Scientist: The target is a Caudoviricetes protein containing a chromosomal replication initiator DnaA C-terminal domain: MNCQKLKNDFINMKDKTLKEVCDILRKYDMNWEISLSYFVAGLFGVDRADMLSKDRSKDIVYARWFYWYVLREVCKKDYETIAQEVSIDDAIFVTSSIYQGISNMQELISSNSFYRDKWMIVKSMVSLKKPA

The starting design is an 86-residue minibinder: SIAKMMLSFLSYHFSKHKDDEDAMEEIFGAARLFAQYLQAVQEKLDDDDDDDDDDDKEKQIRVLLDRFTDIMLEIIDAIIEKEKKK

A model of the two together, with the target as the first chain:
């Protein structure tokens, strides 16, 4: 990545519209999927490492289920793939747990505006993204 | 607001992972996704144009964009500094 050129483009952002800012950022080809865990952690206001752990705190668990839901619905990964990718070190998640967490999150999104609004944010963000 | 919290957590994670080049790249990508979200919000305001609250939302987006730019410059400077030490 040409970081000096990126810095120069960013210095000019204060005079630019948000669309122009996004166009500058689009020049940098990035694997957006690897950034989703940080995006969802920010969306829920939780520590990313906690979200990926076996932490049982309610707020952490719901953020984790939401992240799995995004991997399923946006990235189109099957449950087995999700289970393999989110199992890190001693934090092992089996396929049935992935399925149940995603199913629970689907119900929450359907019935609770707090989760539905966050899902709409993800959909808004993806609608402008043009992955190859 | 959700947008302010997301910016705070971008800054939090950047601060926590300053020396981790892979994490910085992932956090930069998350910031790019956040900018796309803001663009979607602004485009909806432009299309709807249905009341006086548009001025307040445009001001909020400008404030968020200014803070976003500051955070992004910090991340870029950290990446440039890391590259110099290679």
């Amino acid at each position: 990545m040409n970081c000096q050129k990126l810095k120069n483009d960013f210095i000019n952002m204060k005079d630019k519209t948000l669309k122009e800012v996004c166009d500058i950022l689009r020049k940098y080809d990035m694997n957006w999927e690897i950034s989703l865990s940080y995006f969802v952690a920010g969306l829920f206001g939780v520590d990313r490492a906690d979200m990926l752990s076996k932490d049982r705190s309610k707020d952490i668990v719901y953020a984790r289920w939401f992240y799995w839901y995004v991997l399923r619905e946006v990235c189109k990964k099957d449950y087995e793939t999700i289970a393999q990718e989110v199992s890190i070190d001693d934090a092992i998640f089996v396929t049935s747990s992935i399925y149940q967490g995603i199913s629970n999150m689907q119900e929450l999104i359907s019935s609770n505006s707090f989760y539905r609004d966050k899902w709409m944010i993800v959909k808004s963000m993806v609608s402008l993204k043009k992955p190859a | 607001s959700i947008a302010k919290m997301m910016l705070s957590f971008l800054s939090y994670h950047f601060s926590k992972h300053k020396d981790d080049e892979d994490a910085m790249e992932e956090i930069f990508g998350a910031a790019r996704l956040f900018a796309q979200y803001l663009q979607a919000v602004q485009e909806k305001l432009d299309d709807d144009d249905d009341d006086d609250d548009d001025d307040d939302k445009e001001k909020q987006i400008r404030v968020l964009l200014d803070r976003f730019t500051d955070i992004m410059l910090e991340i870029i400077d950290a990446i440039i500094e890391k590259e110099k030490k290679k």

Where do they meet?

Colleague: Binder helix 1 lies along the target's Tyr38 to Arg48 stretch. Helix 2 crosses target Leu25, Met30, Phe39 and Met125, and helix 3 covers target Leu6, Lys7, Phe10 and Leu18. These structures and all effects on binding are predictions, not measurements, and may be mistaken.

Scientist: What happens with Phe28Trp and Ala40Leu in helix 2?

Colleague: The mutant badly underperforms the starting design in silico. Originally, Phe28 rests against target Leu6 and Met30, and Ala40 against target Ser124 and Leu128. Both replacements are larger and might crowd the interface, but the mutant cannot be placed reliably enough to tell.

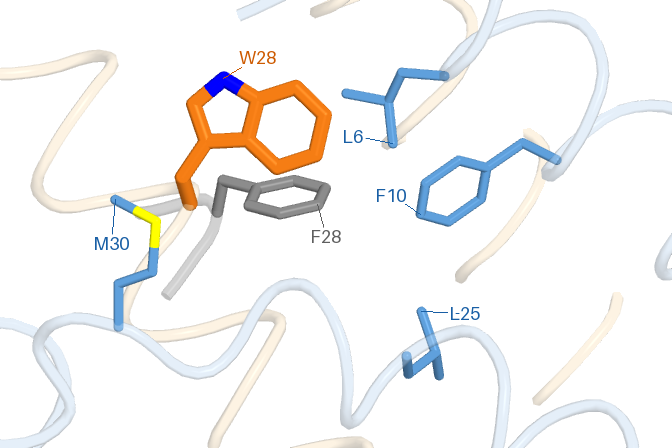
Phe28Trp, with the old side chain gray, the new one orange, and target Leu6, Phe10, Leu25 and Met30 blue. In every panel, a dashed line is a polar contact in that particular model; some don't hold up in repeat predictions, and the text doesn't count them.

Scientist: And Met6Lys with Gly29Ala?

Colleague: That pair also underperforms heavily in silico. Met6 covers target Phe39, Gly42 and Leu43, while Gly29 only grazes target Met30 and Ser35. No dependable arrangement emerges for the mutant. Burying lysine's charge in a greasy patch could be costly, as could adding a methyl group at position 29.

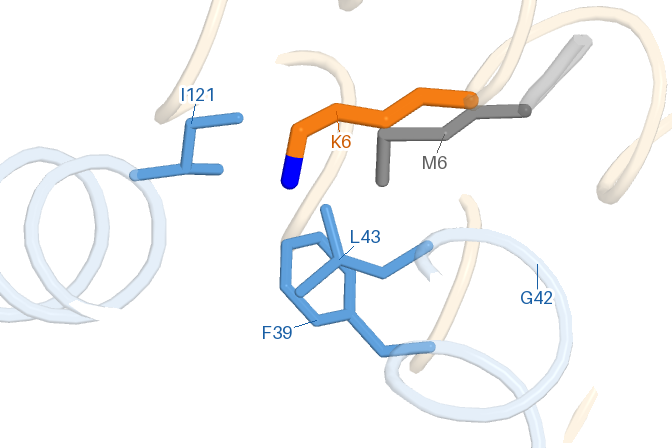
Met6Lys, laid onto the earlier design's pose, with target Phe39, Gly42 and Leu43.

Scientist: What about Ile2Tyr and Arg32Val?

Colleague: They underperform by a wide margin in silico. Ile2 touches target Leu43 and Ile121, whereas tyrosine finds no lasting partner. Val32 still meets target Leu25 but cannot make arginine's hydrogen bond to that residue's backbone. Either loss may matter.

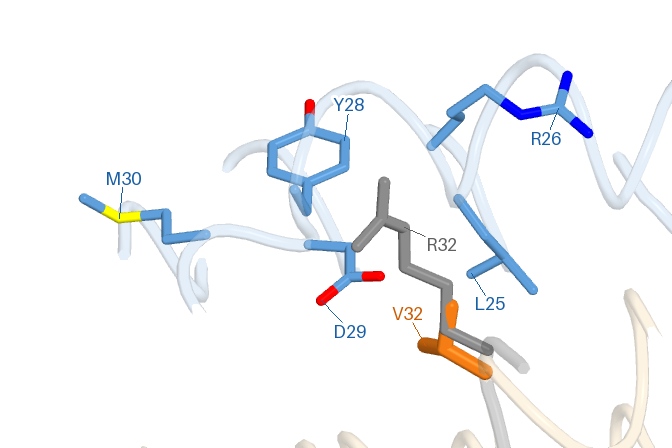
Arg32Val with target Leu25, Tyr28, Asp29 and Met30.

Scientist: How do Ala35Phe and Phe68Ile fare?

Colleague: In silico, they greatly underperform. Ala35 hardly reaches the target, while Phe35 contacts target Leu18, Val21 and Leu25. On helix 3, Ile68 loses Phe68's contact with that same Leu25. A ring supplied from helix 2 apparently cannot stand in for the original.

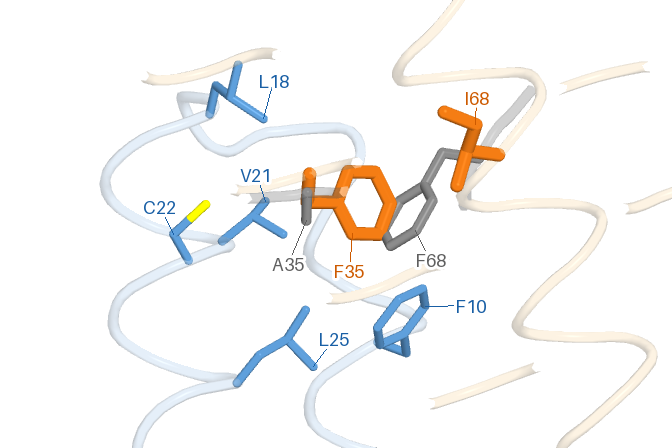
Ala35Phe and Phe68Ile with target Leu18, Val21 and Leu25.

Scientist: What about Met6Phe and Phe9Asn in helix 1?

Colleague: This mutant outperforms the start in silico and becomes the working design. Phe6 covers target Phe39, Gly42 and Leu43 as methionine does, with a broader, stiffer side chain. Asn9 stays against target Gly42 and trades packing on target Gly45 and Val46 for a hydrogen bond to the Val46 backbone. A ring plausibly suits the greasy patch and an amide the loop backbone, but their effects cannot be separated.

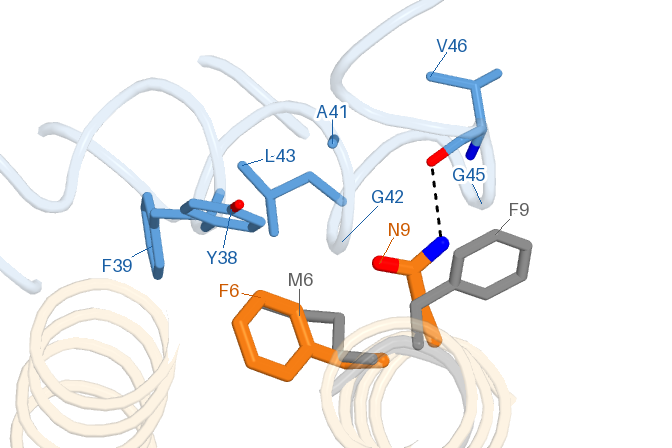
Phe9Asn and Met6Phe with target Phe39, Gly42, Leu43 and Val46.

Scientist: And His13Asn with Glu26Gln?

Colleague: They roughly match the working design in silico and are not kept. Asn13 retains target Tyr38 but loses histidine's packing and hydrogen bonds at target Asp47 and Arg48. Gln26 keeps glutamate's contacts with target Ile34, Ser35 and Tyr38, without the salt bridge to Arg48. Those polar links seem dispensable.

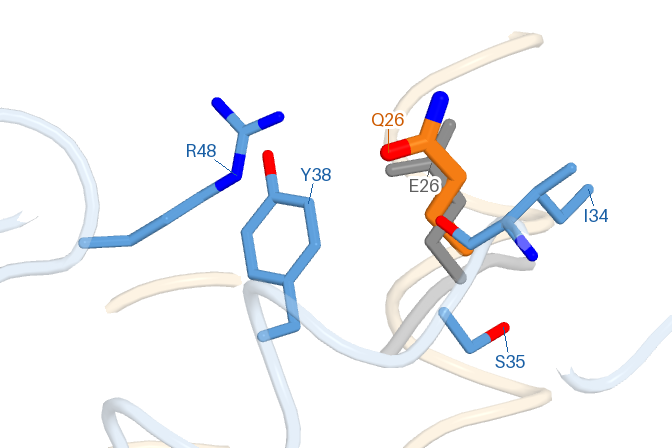
Glu26Gln with target Ile34, Ser35, Tyr38 and Arg48.

Scientist: What if His13Asn comes with Ile76Leu?

Colleague: The pair outperforms the working design in silico, so both mutations carry forward. Asn13 again keeps only target Tyr38. On helix 3, Leu76 meets target Cys3, Leu6, Lys7 and Phe10, just as isoleucine does. Leucine's different branching may fit better, though the unchanged partners do not explain the gain. Elsewhere, binder Phe34 picks up target Leu43, and binder Tyr37 picks up target Met125.

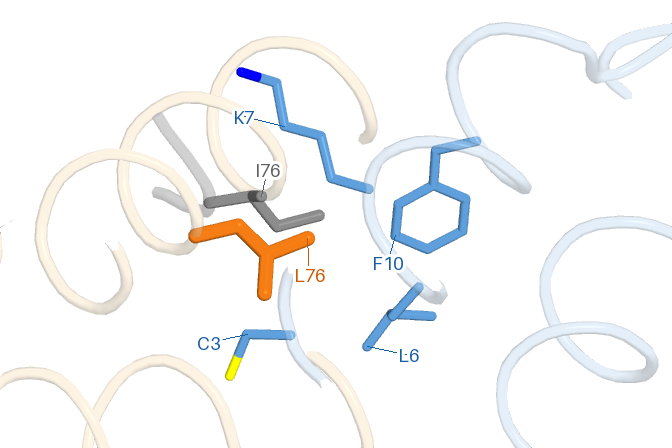
Ile76Leu with target Cys3, Leu6, Lys7 and Phe10.

Scientist: How about Leu33Phe and Asp66Asn?

Colleague: They fall far short, underperforming the new working design in silico. Leu33 sits among target Met30, Trp32, Ser35 and Phe39; phenylalanine leaves Met30 and reaches target Leu36 and Met125. Neighboring binder Arg32 loses hydrogen bonds to the target backbone, suggesting that the ring displaces helix 2. Asn66 also gives up aspartate's salt bridge with target Lys16.

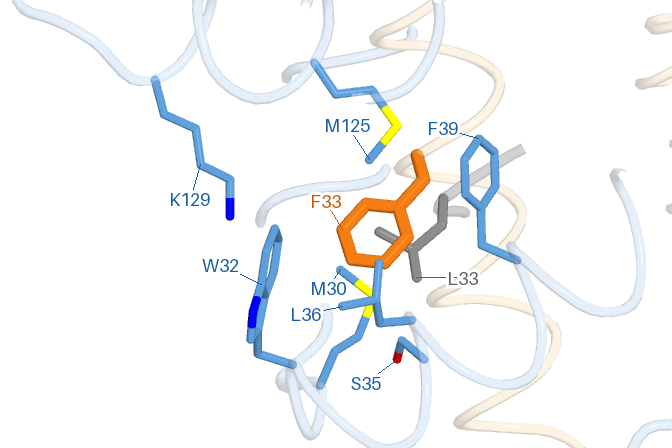
Leu33Phe with target Met30, Trp32, Leu36 and Phe39.

Scientist: And Asp22Asn with Phe28Ile?

Colleague: The mutant underperforms severely in silico. Neither residue at binder position 22 holds on to the target. Phe28 lies against target Met1 and Leu6, while Ile28 touches target Met30 instead. The shorter, branched side chain probably cannot span the space the ring fills.

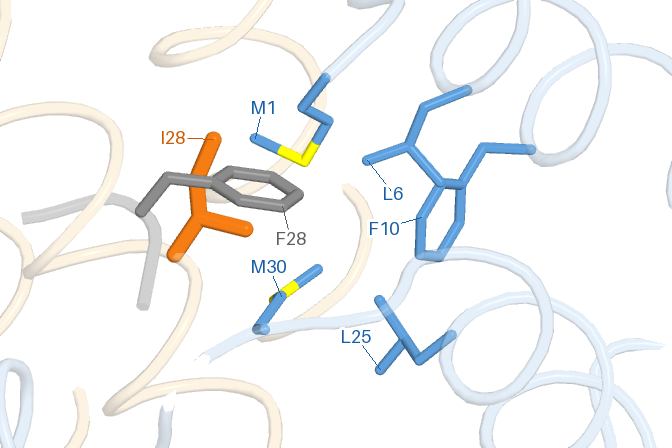
Phe28Ile with target Met1, Leu6 and Met30.

Scientist: What does Asp22Asn do alongside Arg32Phe?

Colleague: That combination underperforms in silico. Position 22 still has no stable partner. Arg32 donates hydrogen bonds to the backbone of target Leu25, Tyr28 and Asp29. Phenylalanine preserves the packing on target Leu25 and Met30 and adds target Trp32, but its ring cannot supply those bonds, which may be the cost.

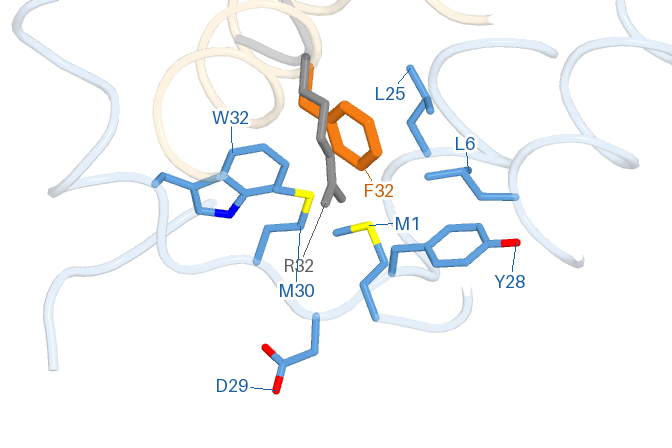
Arg32Phe with target Leu25, Tyr28, Asp29 and Trp32.

Scientist: And Asp22Asn with Leu33Phe?

Colleague: In silico, it underperforms by a large margin. Asn22 stays off the interface, and Phe33 again swaps target Met30 for Leu36 and Met125. Binder Arg32 loses its bond to target Leu25. Since binder Asp66 is unchanged here, suspicion falls on the ring.

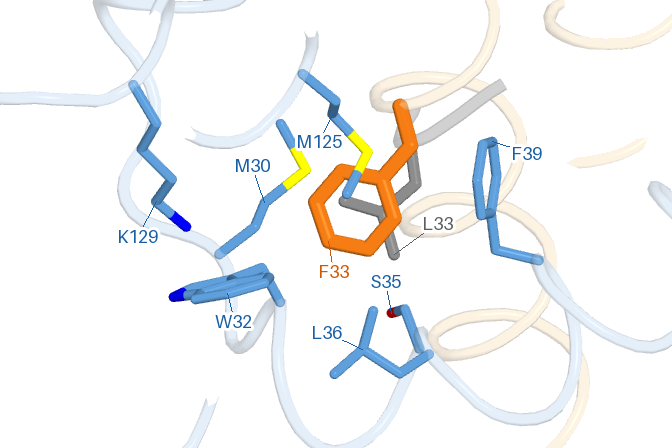
Leu33Phe with target Met30, Leu36 and Met125.

Scientist: What about Glu25Met and Ile80Glu?

Colleague: They underperform the working design in silico. Glu25 only brushes target Ser35, while methionine reaches target Met1. On helix 3, Glu80 exchanges isoleucine's packing on target Cys3, Gln4 and Lys7 for a salt bridge to that lysine. The charge pair may not repay the lost nonpolar cover.

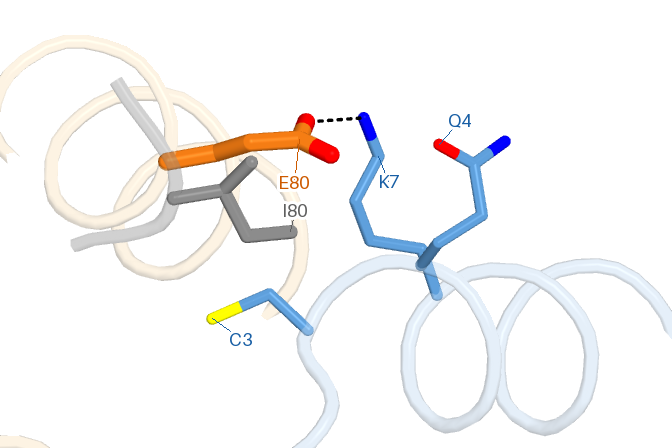
Ile80Glu with target Cys3, Gln4 and Lys7.

Scientist: How does Met5Leu do with Leu33Phe?

Colleague: It strongly underperforms in silico. Met5 touches target Phe44 and Gly45, but leucine keeps only Gly45. Phe33 gains target Leu36 and Met125 while losing Met30 and Ser35. Similar setbacks with different companion mutations suggest that phenylalanine is too bulky here.

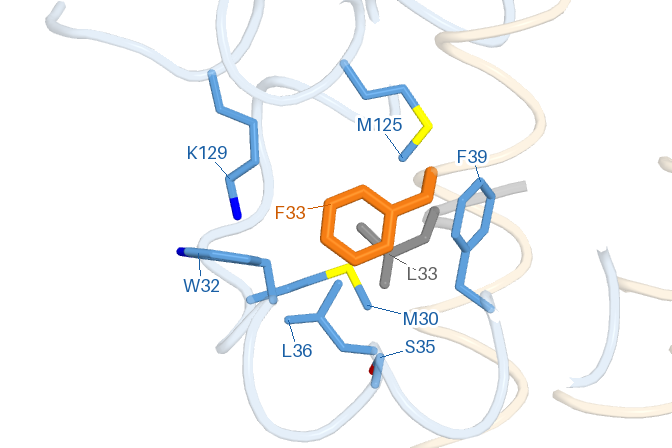
Leu33Phe with target Met30, Ser35, Leu36 and Met125.

Scientist: And Arg32Lys with Thr69Ile?

Colleague: This mutant underperforms in silico. Lys32 keeps the charge and the packing on target Leu25, but bonds only to the backbone of target Tyr28. Arginine's broad guanidinium group seems better at bridging backbone oxygens. Ile69 settles against target Phe10, Met13 and Lys14, where threonine makes only glancing contact, yet that does not rescue the pair.

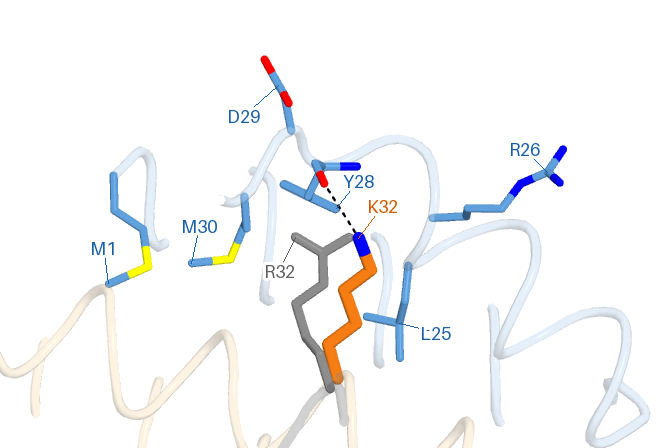
Arg32Lys with target Leu25, Tyr28 and Asp29.

Scientist: What about Tyr37Phe and Gln39Asp in helix 2?

Colleague: They underperform sharply in silico. Phe37 retains tyrosine's contacts with target Phe39, Leu43 and Ile121 but loses Val122 and Met125. Asp39 replaces glutamine's hydrogen bond to target Arg26 with a salt bridge to target Lys19. Shorter reach at either position, or the added charge, could be responsible.

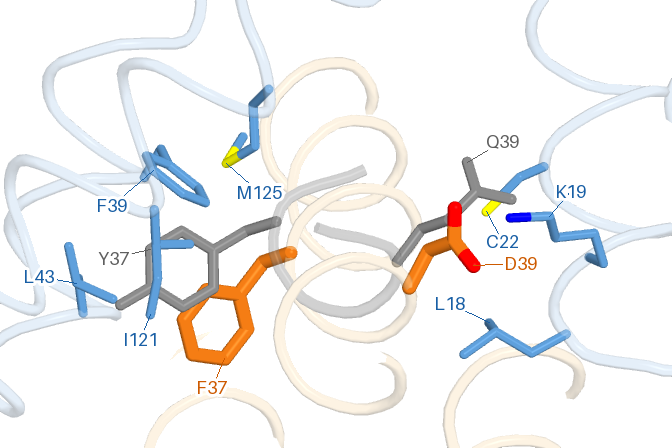
Tyr37Phe and Gln39Asp with target Lys19, Phe39, Leu43 and Met125.

Scientist: How do Arg32Phe and Phe34Tyr fare?

Colleague: Together they underperform in silico. Phe32 lies against target Cys22, Leu25, Arg26 and Trp32, again without arginine's hydrogen bonds. Tyr34 keeps target Phe39, trades Leu43 for Gly42, and bonds to the backbone of target Tyr38. The new contacts apparently do not offset the losses.

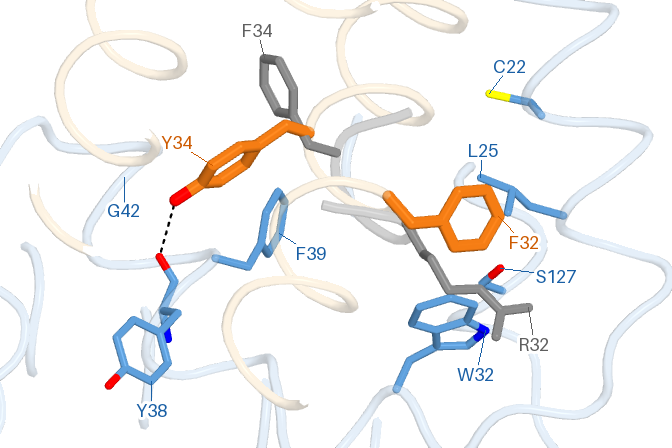
Arg32Phe and Phe34Tyr with target Leu25, Trp32, Tyr38 and Phe39.

Scientist: And Phe6Met with Gln39Glu?

Colleague: The pair badly underperforms in silico. Restored Met6 touches the same target residues as the ring, perhaps less snugly. Glu39 turns glutamine's hydrogen bond with target Arg26 into a salt bridge and loses target Leu18. An acid may be unwelcome here, although neither Asp39 nor Glu39 appears as a lone mutation.

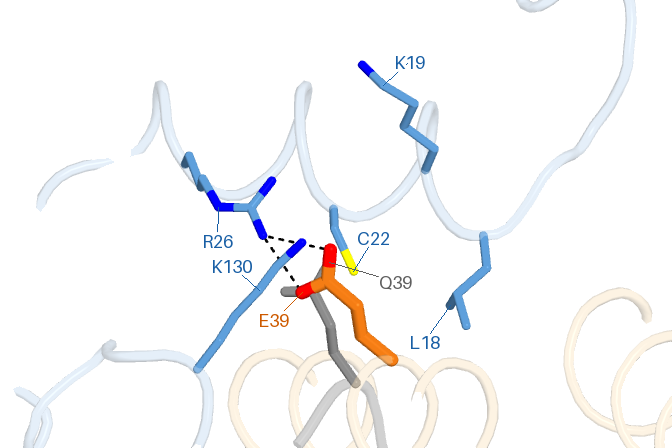
Gln39Glu with target Leu18, Cys22 and Arg26.

Scientist: Which design comes out best overall?

Colleague: The working design with Met6Phe, Phe9Asn, His13Asn and Ile76Leu far outperforms the start in silico, and its interface is confidently predicted. Its sequence is: SIAKMFLSNLSYNFSKHKDDEDAMEEIFGAARLFAQYLQAVQEKLDDDDDDDDDDDKEKQIRVLLDRFTDIMLEILDAIIEKEKKK

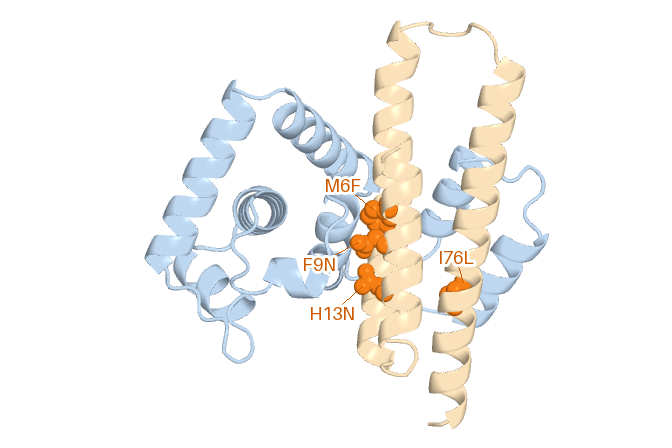
The whole final complex, with the target pale blue, the binder pale orange, and side chains that differ from the start as orange spheres.

Scientist: So what does this target want from a binder?

Colleague: The predictions favor well-fitted nonpolar side chains, though paired mutations leave individual roles uncertain. Binder Phe6, Phe34 and Tyr37 cover target Phe39 and Leu43, and binder Leu33 sits between target Met30 and Phe39. Binder Phe28, Leu76 and Ile80 cover the target's N-terminal region.

Where the target offers backbone, they favor hydrogen-bonding side chains: binder Asn9 at target Val46, and binder Arg32 at target Leu25, Tyr28 and Asp29. Neutral Gln39 suits target Leu18 and Arg26, and a small amide suffices at binder position 13.

They argue against phenylalanine at binder position 33, replacing Arg32 or Phe28, moving the ring from position 68 to 35, lysine at 6, and acids at 39 or 80. A new salt bridge or extra bulk is not predicted to help when it costs existing packing or backbone hydrogen bonds along helix 2.